A tryptophan at the tail of the chain, the second of an adjacent pair, is the landmark of this site on AaxB, a bacterial pyruvoyl-dependent arginine decarboxylase. The binder is a 70-residue miniprotein. Every structure and every effect on binding described here is computed, not measured.

Target sequence: MEQTPNAVWASAGAAEGDTELNAFDNALLAAQVGNLNLIRISSVLPQNATVLDQPPQITPGSLVPTVYSVHVSARPGETVAAAVGIGVAEGSHGMIYESHGTSLDEVEASVRQMIDEGFARRGLCLKEVIVRSIEHKVERIGCAVAAVVLWWR

Starting binder: NDDAAARAEATRRLAEAVVEFLEEGYGARAHATLRPDGSWLVEGERDDPPARFTVDVGPDRWMDMIIEPL

Structure prediction before any mutation:
Amino acid sequence: MEQTPNAVWASAGAAEGDTELNAFDNALLAAQVGNLNLIRISSVLPQNATVLDQPPQITPGSLVPTVYSVHVSARPGETVAAAVGIGVAEGSHGMIYESHGTSLDEVEASVRQMIDEGFARRGLCLKEVIVRSIEHKVERIGCAVAAVVLWWR
Amino acid sequence: NDDAAARAEATRRLAEAVVEFLEEGYGARAHATLRPDGSWLVEGERDDPPARFTVDVGPDRWMDMIIEPL
């Protein structure tokens, strides 16, 4: 039996909060990853991993390997944005990248460029690109999060 | 003082949970080492398929993992 996560799920969320930490926590809740202990990874997509359509069932408080990006701002009117991208390979492991910034178009373009370069550098065959992203116009203190959860189904 | 001791104990317990996570989720043998700055380094190793795991566990609950296939 393989002892490596065999499923991935991409999500994004944004929220306001009374502090920067609250905005972040609330954005994680909006992305449906808010009751977990995330272990941040820069990750290779496991070969043959299933890309899930729904969040995996994970017990609250679990340690969860996650690729994620976060952008927080306390400047009203500013845009916060975050993106994650999954590059699915043909015949090998793939790659997962993240970006954050102040423009949805910019962060989406950035993760697509990271996927293209990462695949070119490794000589991998890119089969599919999956992007999840969000932007949010800050009211008081806002946060955008994008995440790919890795899990065992 | 009490706050610093409580944070150090919380970080230690988190590192222990990470050891169990690597053992149960990845099938690795793992151990944790306290660093001089109060953070923990959790190292794991697996024979089949071969891999090495490194998890930094910081005092502010930030956790970063590197997986190195061998």

That tryptophan is the target's W152, which meets F21, G25 and Y26 on the binder's first helix. The binder's fourth strand runs alongside the target strand bearing N37, I39 and R40, with binder M63 and M65 making backbone hydrogen bonds to R40. Each trial alters the parent, meaning the best design so far, and is compared with it.

## Trial 1: F21Y and G25S

Predicted affinity after F21Y and G25S stands far below the parent's. In the parent, F21 reaches from the first helix into a nonpolar patch formed by the target's I39, L63, P65 and W152, while the backbone of G25 hydrogen-bonds to W152. The variant cannot be placed reliably on the target. Burying a tyrosine hydroxyl in that patch could be costly, but the serine may also contribute.

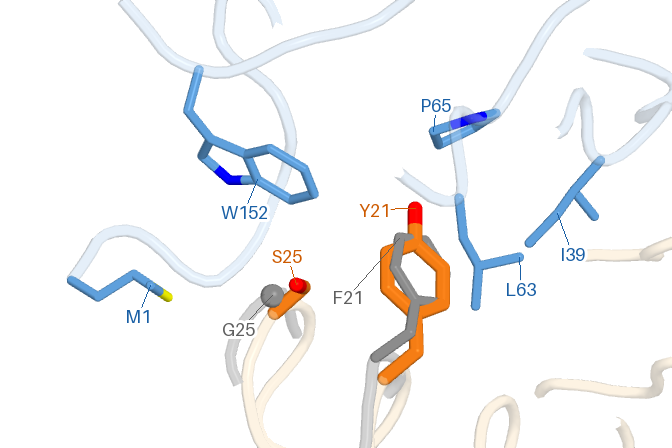
F21Y and G25S near target I39, L63, P65 and W152, with old side chains in gray, new ones in orange and target residues in blue. Dashes in these pictures mark polar contacts in a single prediction; the discussion ignores those that don't recur across predictions.

## Trial 2: G25K and M63H

The computed effect of G25K with M63H on binding is strongly negative. Besides pairing its backbone with target R40, the parent's M63 lays its side chain against the target's N37, I39 and L63. Histidine is more polar and less pliable, and may fit that surface poorly. With no dependable model of the complex, its effect cannot be separated from that of the lysine introduced near W152.

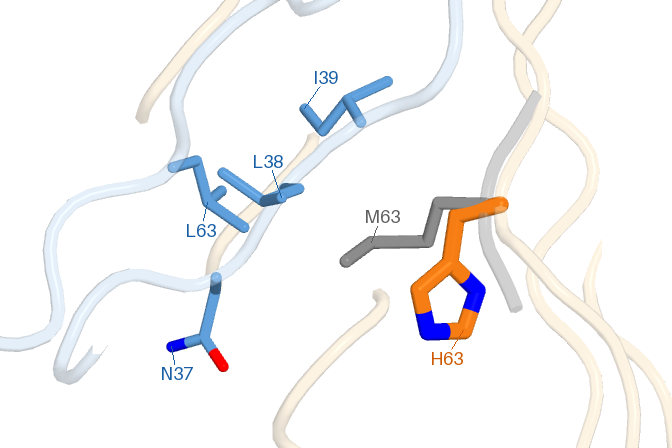
M63H beside the target's N37, L38, I39 and L63.

## Trial 3: F21Y and Y26R

The variant carrying F21Y and Y26R is predicted to be sharply affinity-lowering. The parent's Y26 rests against target P5 and W152, and arginine replaces its aromatic ring with a flexible, charged chain. No clear binding mode emerges. F21Y has now appeared in two unfavorable pairs, which makes it suspect without isolating it.

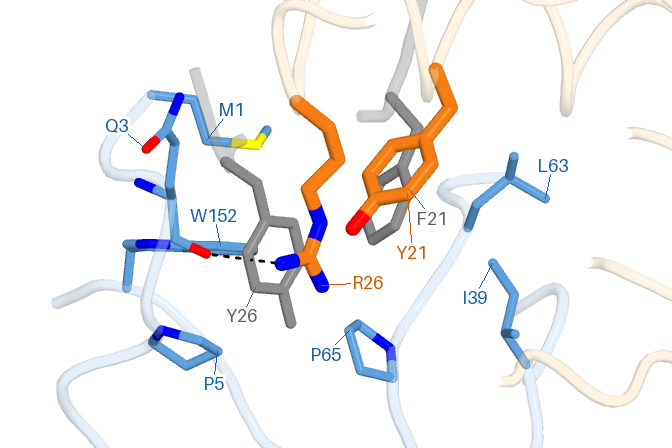
F21Y and Y26R with target Q3, P5, I39, L63, P65 and W152.

## Trial 4: A17F and Y26Q

With A17F and Y26Q, modelled affinity falls well short of the parent's. Binder A17, on the first helix, only grazes target L63, and a phenylalanine may need more room than is available. Glutamine meanwhile removes the ring lying against target P5 and W152. The variant's placement is uncertain, and either substitution could be responsible.

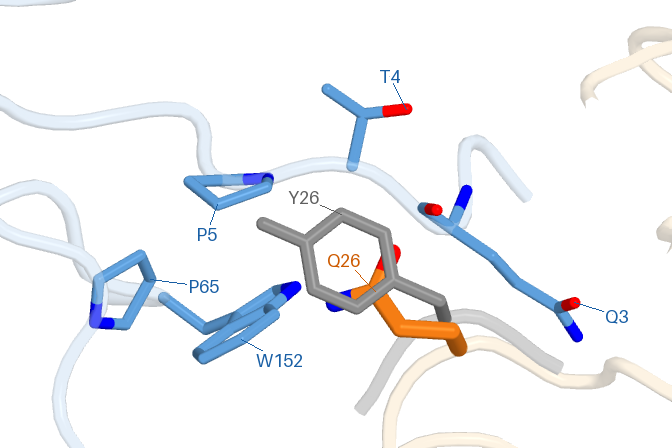
Y26Q, with the variant laid onto the parent's pose, near target Q3, P5, P65 and W152.

## Trial 5: Y26W and M63H

Together, Y26W and M63H have a strongly negative effect on predicted binding. Tryptophan keeps an aromatic ring at the position facing target P5 and W152, though a bulkier one, and histidine again displaces the methionine beside target I39. The complex is unresolved. Since M63H was also part of an earlier loss, this says little about tryptophan itself.

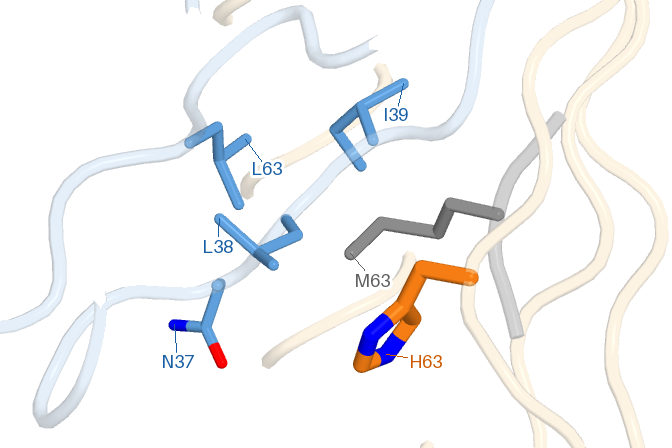
M63H among target residues N37, L38, I39 and L63.

## Trial 6: Y26M

Y26M is computed to be severely affinity-lowering. The variant finds no settled position on the target, and here a single substitution is responsible. Methionine is hydrophobic but lacks tyrosine's flat face and hydroxyl. Aromatic rings pack well against proline and tryptophan, so the likely inference is that target P5 and W152 need more from this position than nonpolar character.

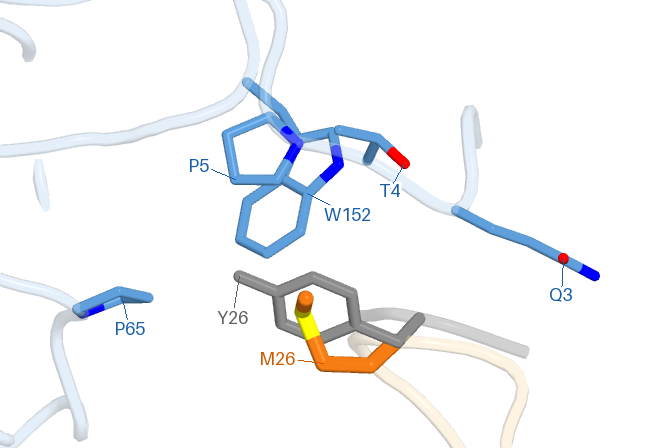
Y26M near the target's Q3, P5, P65 and W152.

## Trial 7: V55Y

After V55Y, expected affinity lies far beneath the parent's. V55, on the binder's third strand, makes only glancing contact with target I39, and the tyrosine variant yields no trustworthy complex. So slight a contact does not explain the loss. The larger ring might crowd the interface or disturb the binder's own packing.

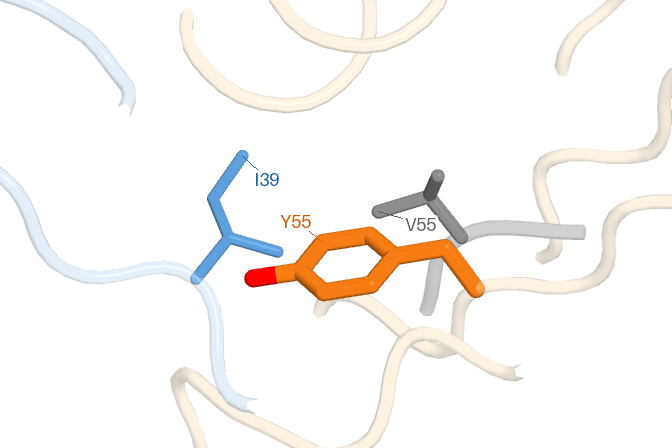
V55Y next to target I39.

## Trial 8: Y26V

The modelled effect of Y26V on binding is heavily negative. Valine is probably too short to cover target P5 and W152 as tyrosine does, and its branched side chain is less suited to a helix. Again no binding geometry can be assigned with confidence. With Y26M, this points to a need for tyrosine's particular shape and chemistry.

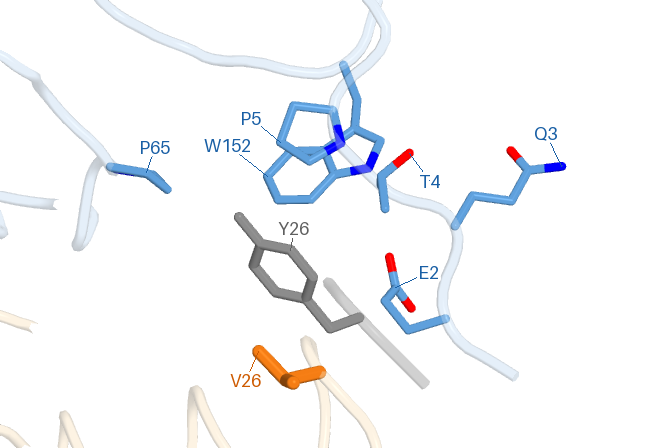
Y26V with target E2, Q3, P5, P65 and W152.

## Trial 9: D64E

D64E is predicted to be affinity-enhancing. D64 sits between the methionines of the binder's fourth strand and only brushes target I39 and R40, whereas glutamate packs against R40. The charge is unchanged, so the extra reach, possibly bringing the acid closer to the arginine, is a plausible source of the gain. This variant becomes the parent.

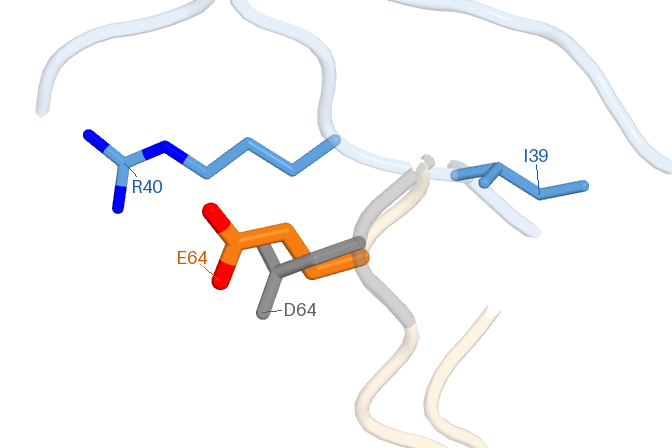
D64E beside target I39 and R40.

## Trial 10: G25R

Predicted affinity after G25R stands above the parent's. Glycine offered only a backbone hydrogen bond to target W152, while arginine lies against both W151 and W152. Its long chain and flat, cationic tip suit tryptophan rings, and it also favors a helix more than glycine does, so both effects may help. Elsewhere, binder M65 gains contact with target P65. R25 is carried forward alongside E64.

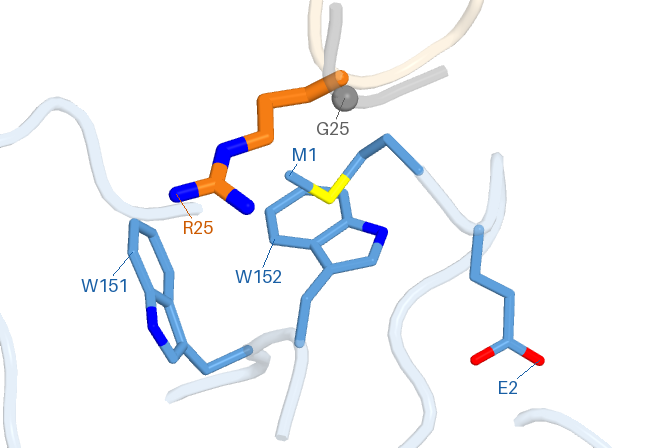
G25R near the target's M1, E2, W151 and W152.

## Trial 11: R25Q and W62I

The combined effect of R25Q and W62I on computed binding is strongly negative. Glutamine keeps contact with target W152 but loses W151. On the fourth strand, W62, which began against target F24 and Y68, rests on R40 in the current parent, and isoleucine makes no persistent contact. Both positions give up packing, so neither can take the blame alone.

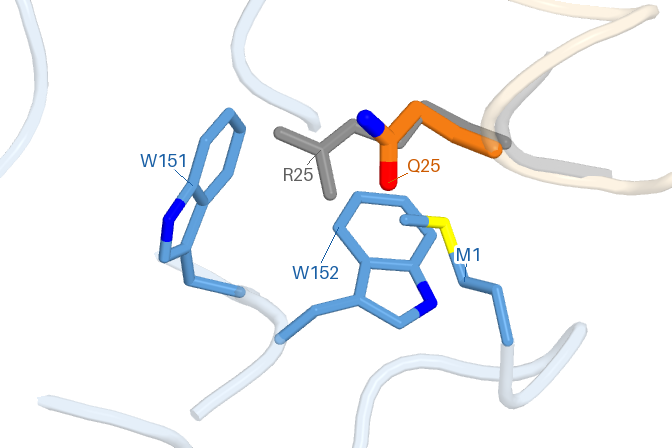
R25Q with target M1, W151 and W152.

## Trial 12: A17V and R25K

Modelling classes the A17V and R25K variant as greatly affinity-lowering. Valine turns a marginal contact with target L63 into real packing, and lysine keeps W151 and W152 while also reaching target M1. These contacts do not account for the loss. Valine may strain the helix, or lysine may stack less well than arginine, but added contact clearly does not guarantee a better prediction.

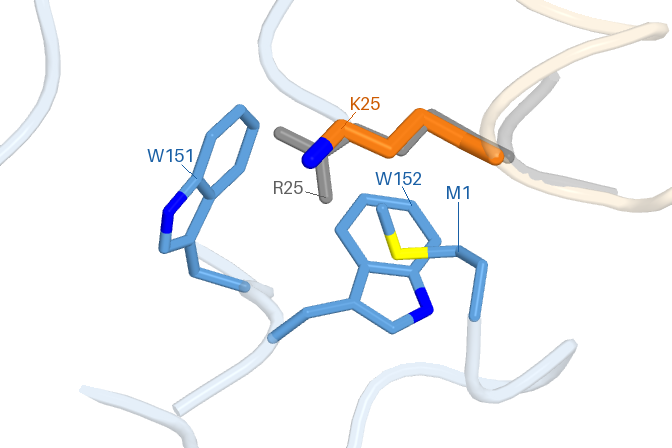
R25K beside target M1, W151 and W152.

## Trial 13: R61G and W62L

With R61G and W62L, modelled affinity exceeds the parent's. Glycine gives up R61's hydrogen bond to target N37, and leucine trades W62's packing on R40 for a faint contact with target F24. The gain is not evident from the contacts. Removing two bulky side chains may let the fourth strand settle more comfortably, though neither substitution is isolated. Both pass into the new parent.

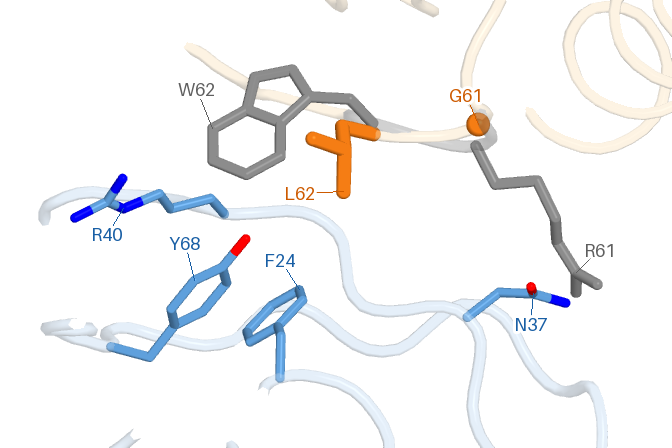
R61G and W62L near the target's F24, N37, R40 and Y68.

## Trial 14: E64Y

The predicted effect of E64Y on binding is about neutral. In this parent, E64 is only loosely in touch with target I39 and R40. Tyrosine packs against R40 and hydrogen-bonds to target S42, without a net advantage. A negative charge thus appears unnecessary here, or the new contacts compensate for losing it. The parent keeps E64.

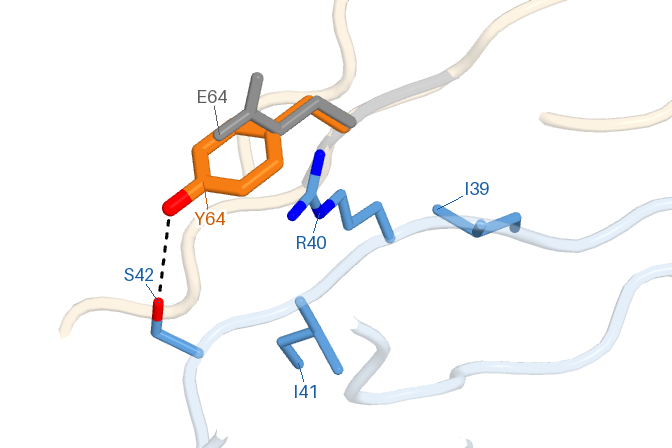
E64Y along target I39, R40, I41 and S42.

## Trial 15: L62Q

L62Q is computed to be roughly affinity-preserving. Leucine just skims target F24, and glutamine has no lasting contact with the target. That a polar side chain does about as well suggests position 62 contributes little directly in this parent. L62 stays.

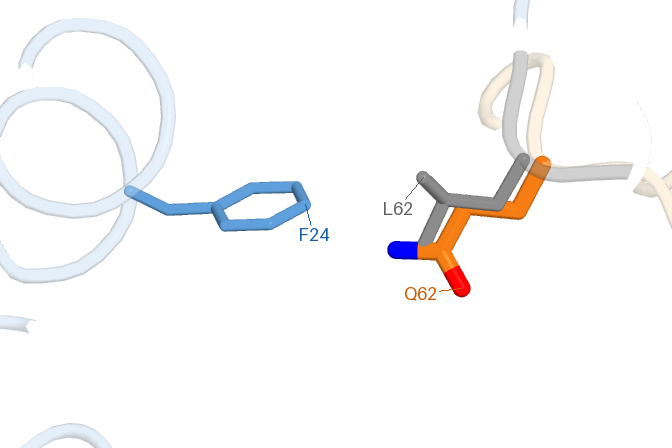
L62Q near target F24.

## Trial 16: M63Q

Expected affinity after M63Q stands far below the parent's. Methionine's packing on the target's N37, I39 and L63 shrinks to a light touch on I39, and the backbone pairing with R40 disappears. Binder Y26 picks up target P65 and binder L62 picks up I39, but these do not compensate. Glutamine is close to methionine in size, so polarity is the likely problem, consistent with both M63H variants.

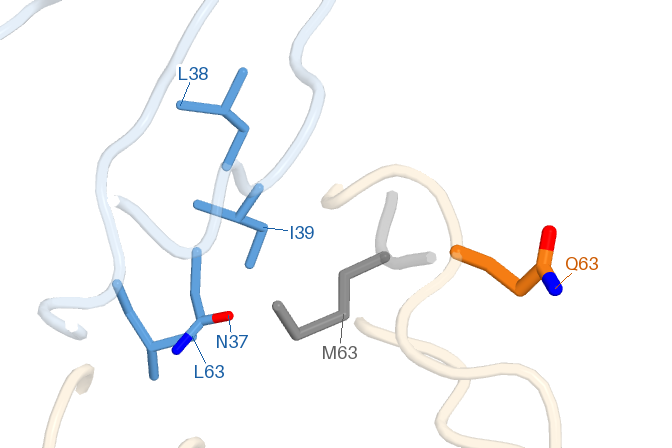
M63Q against the target's N37, L38, I39 and L63.

## Trial 17: R25E and E64R

The effect of R25E with E64R on predicted binding is strongly negative, and the complex can no longer be modelled with assurance. Glutamate replaces the cation on target W151 and W152 with an acid, near the target's own E2. Arginine at binder position 64 puts a positive charge beside target R40. Either charge reversal could be unfavorable.

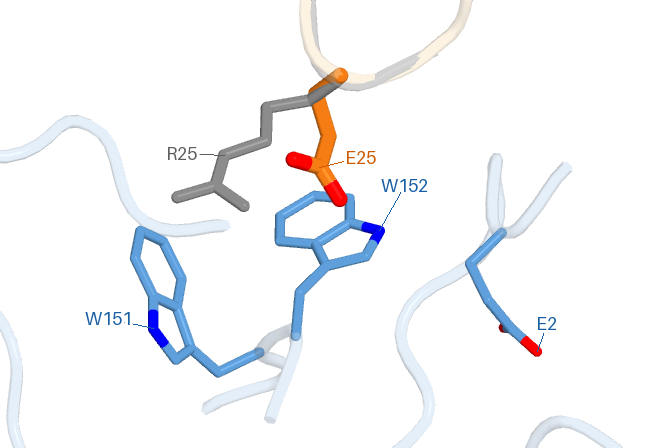
R25E, with the variant laid onto the parent's pose, near target E2, W151 and W152.

## What the target wants

The best design is the one from trial 13, carrying G25R, R61G, W62L and D64E. Its predicted binding is far better than the starting design's, and its interface is modelled with confidence.

Final binder: NDDAAARAEATRRLAEAVVEFLEERYGARAHATLRPDGSWLVEGERDDPPARFTVDVGPDGLMEMIIEPL

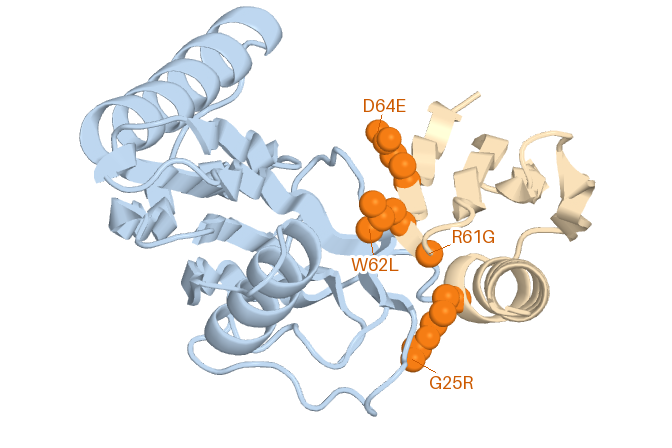
The final complex, with the target in pale blue, the binder in pale orange and side chains that differ from the start as orange spheres.

On the binder's first helix, the predictions favor F21 in the nonpolar patch of target I39, L63, P65 and W152, with V18 also against target L63. They favor tyrosine at 26, against target P5 and W152, and arginine at 25, across W151 and W152. The evidence for Y26 and R25 includes single substitutions, while the case against F21Y and other replacements at 25 rests on pairs.

On the fourth strand, the predictions favor a flexible, nonpolar methionine at 63, with M63 and M65 pairing their backbones to target R40. M65 against target P65 and binder R46 hydrogen-bonded to the backbone of target Q3 complete the interface, though neither position was varied. The neighbors allow more freedom: glutamate at 64 is preferred to aspartate and roughly matched by tyrosine, and glycine at 61 works with leucine or glutamine at 62.

The predictions argue against polar residues at binder position 63, methionine or valine at 26, and tyrosine at 55. Larger side chains at 17 and the paired charge reversals at 25 and 64 also warrant caution, although their individual effects remain unknown.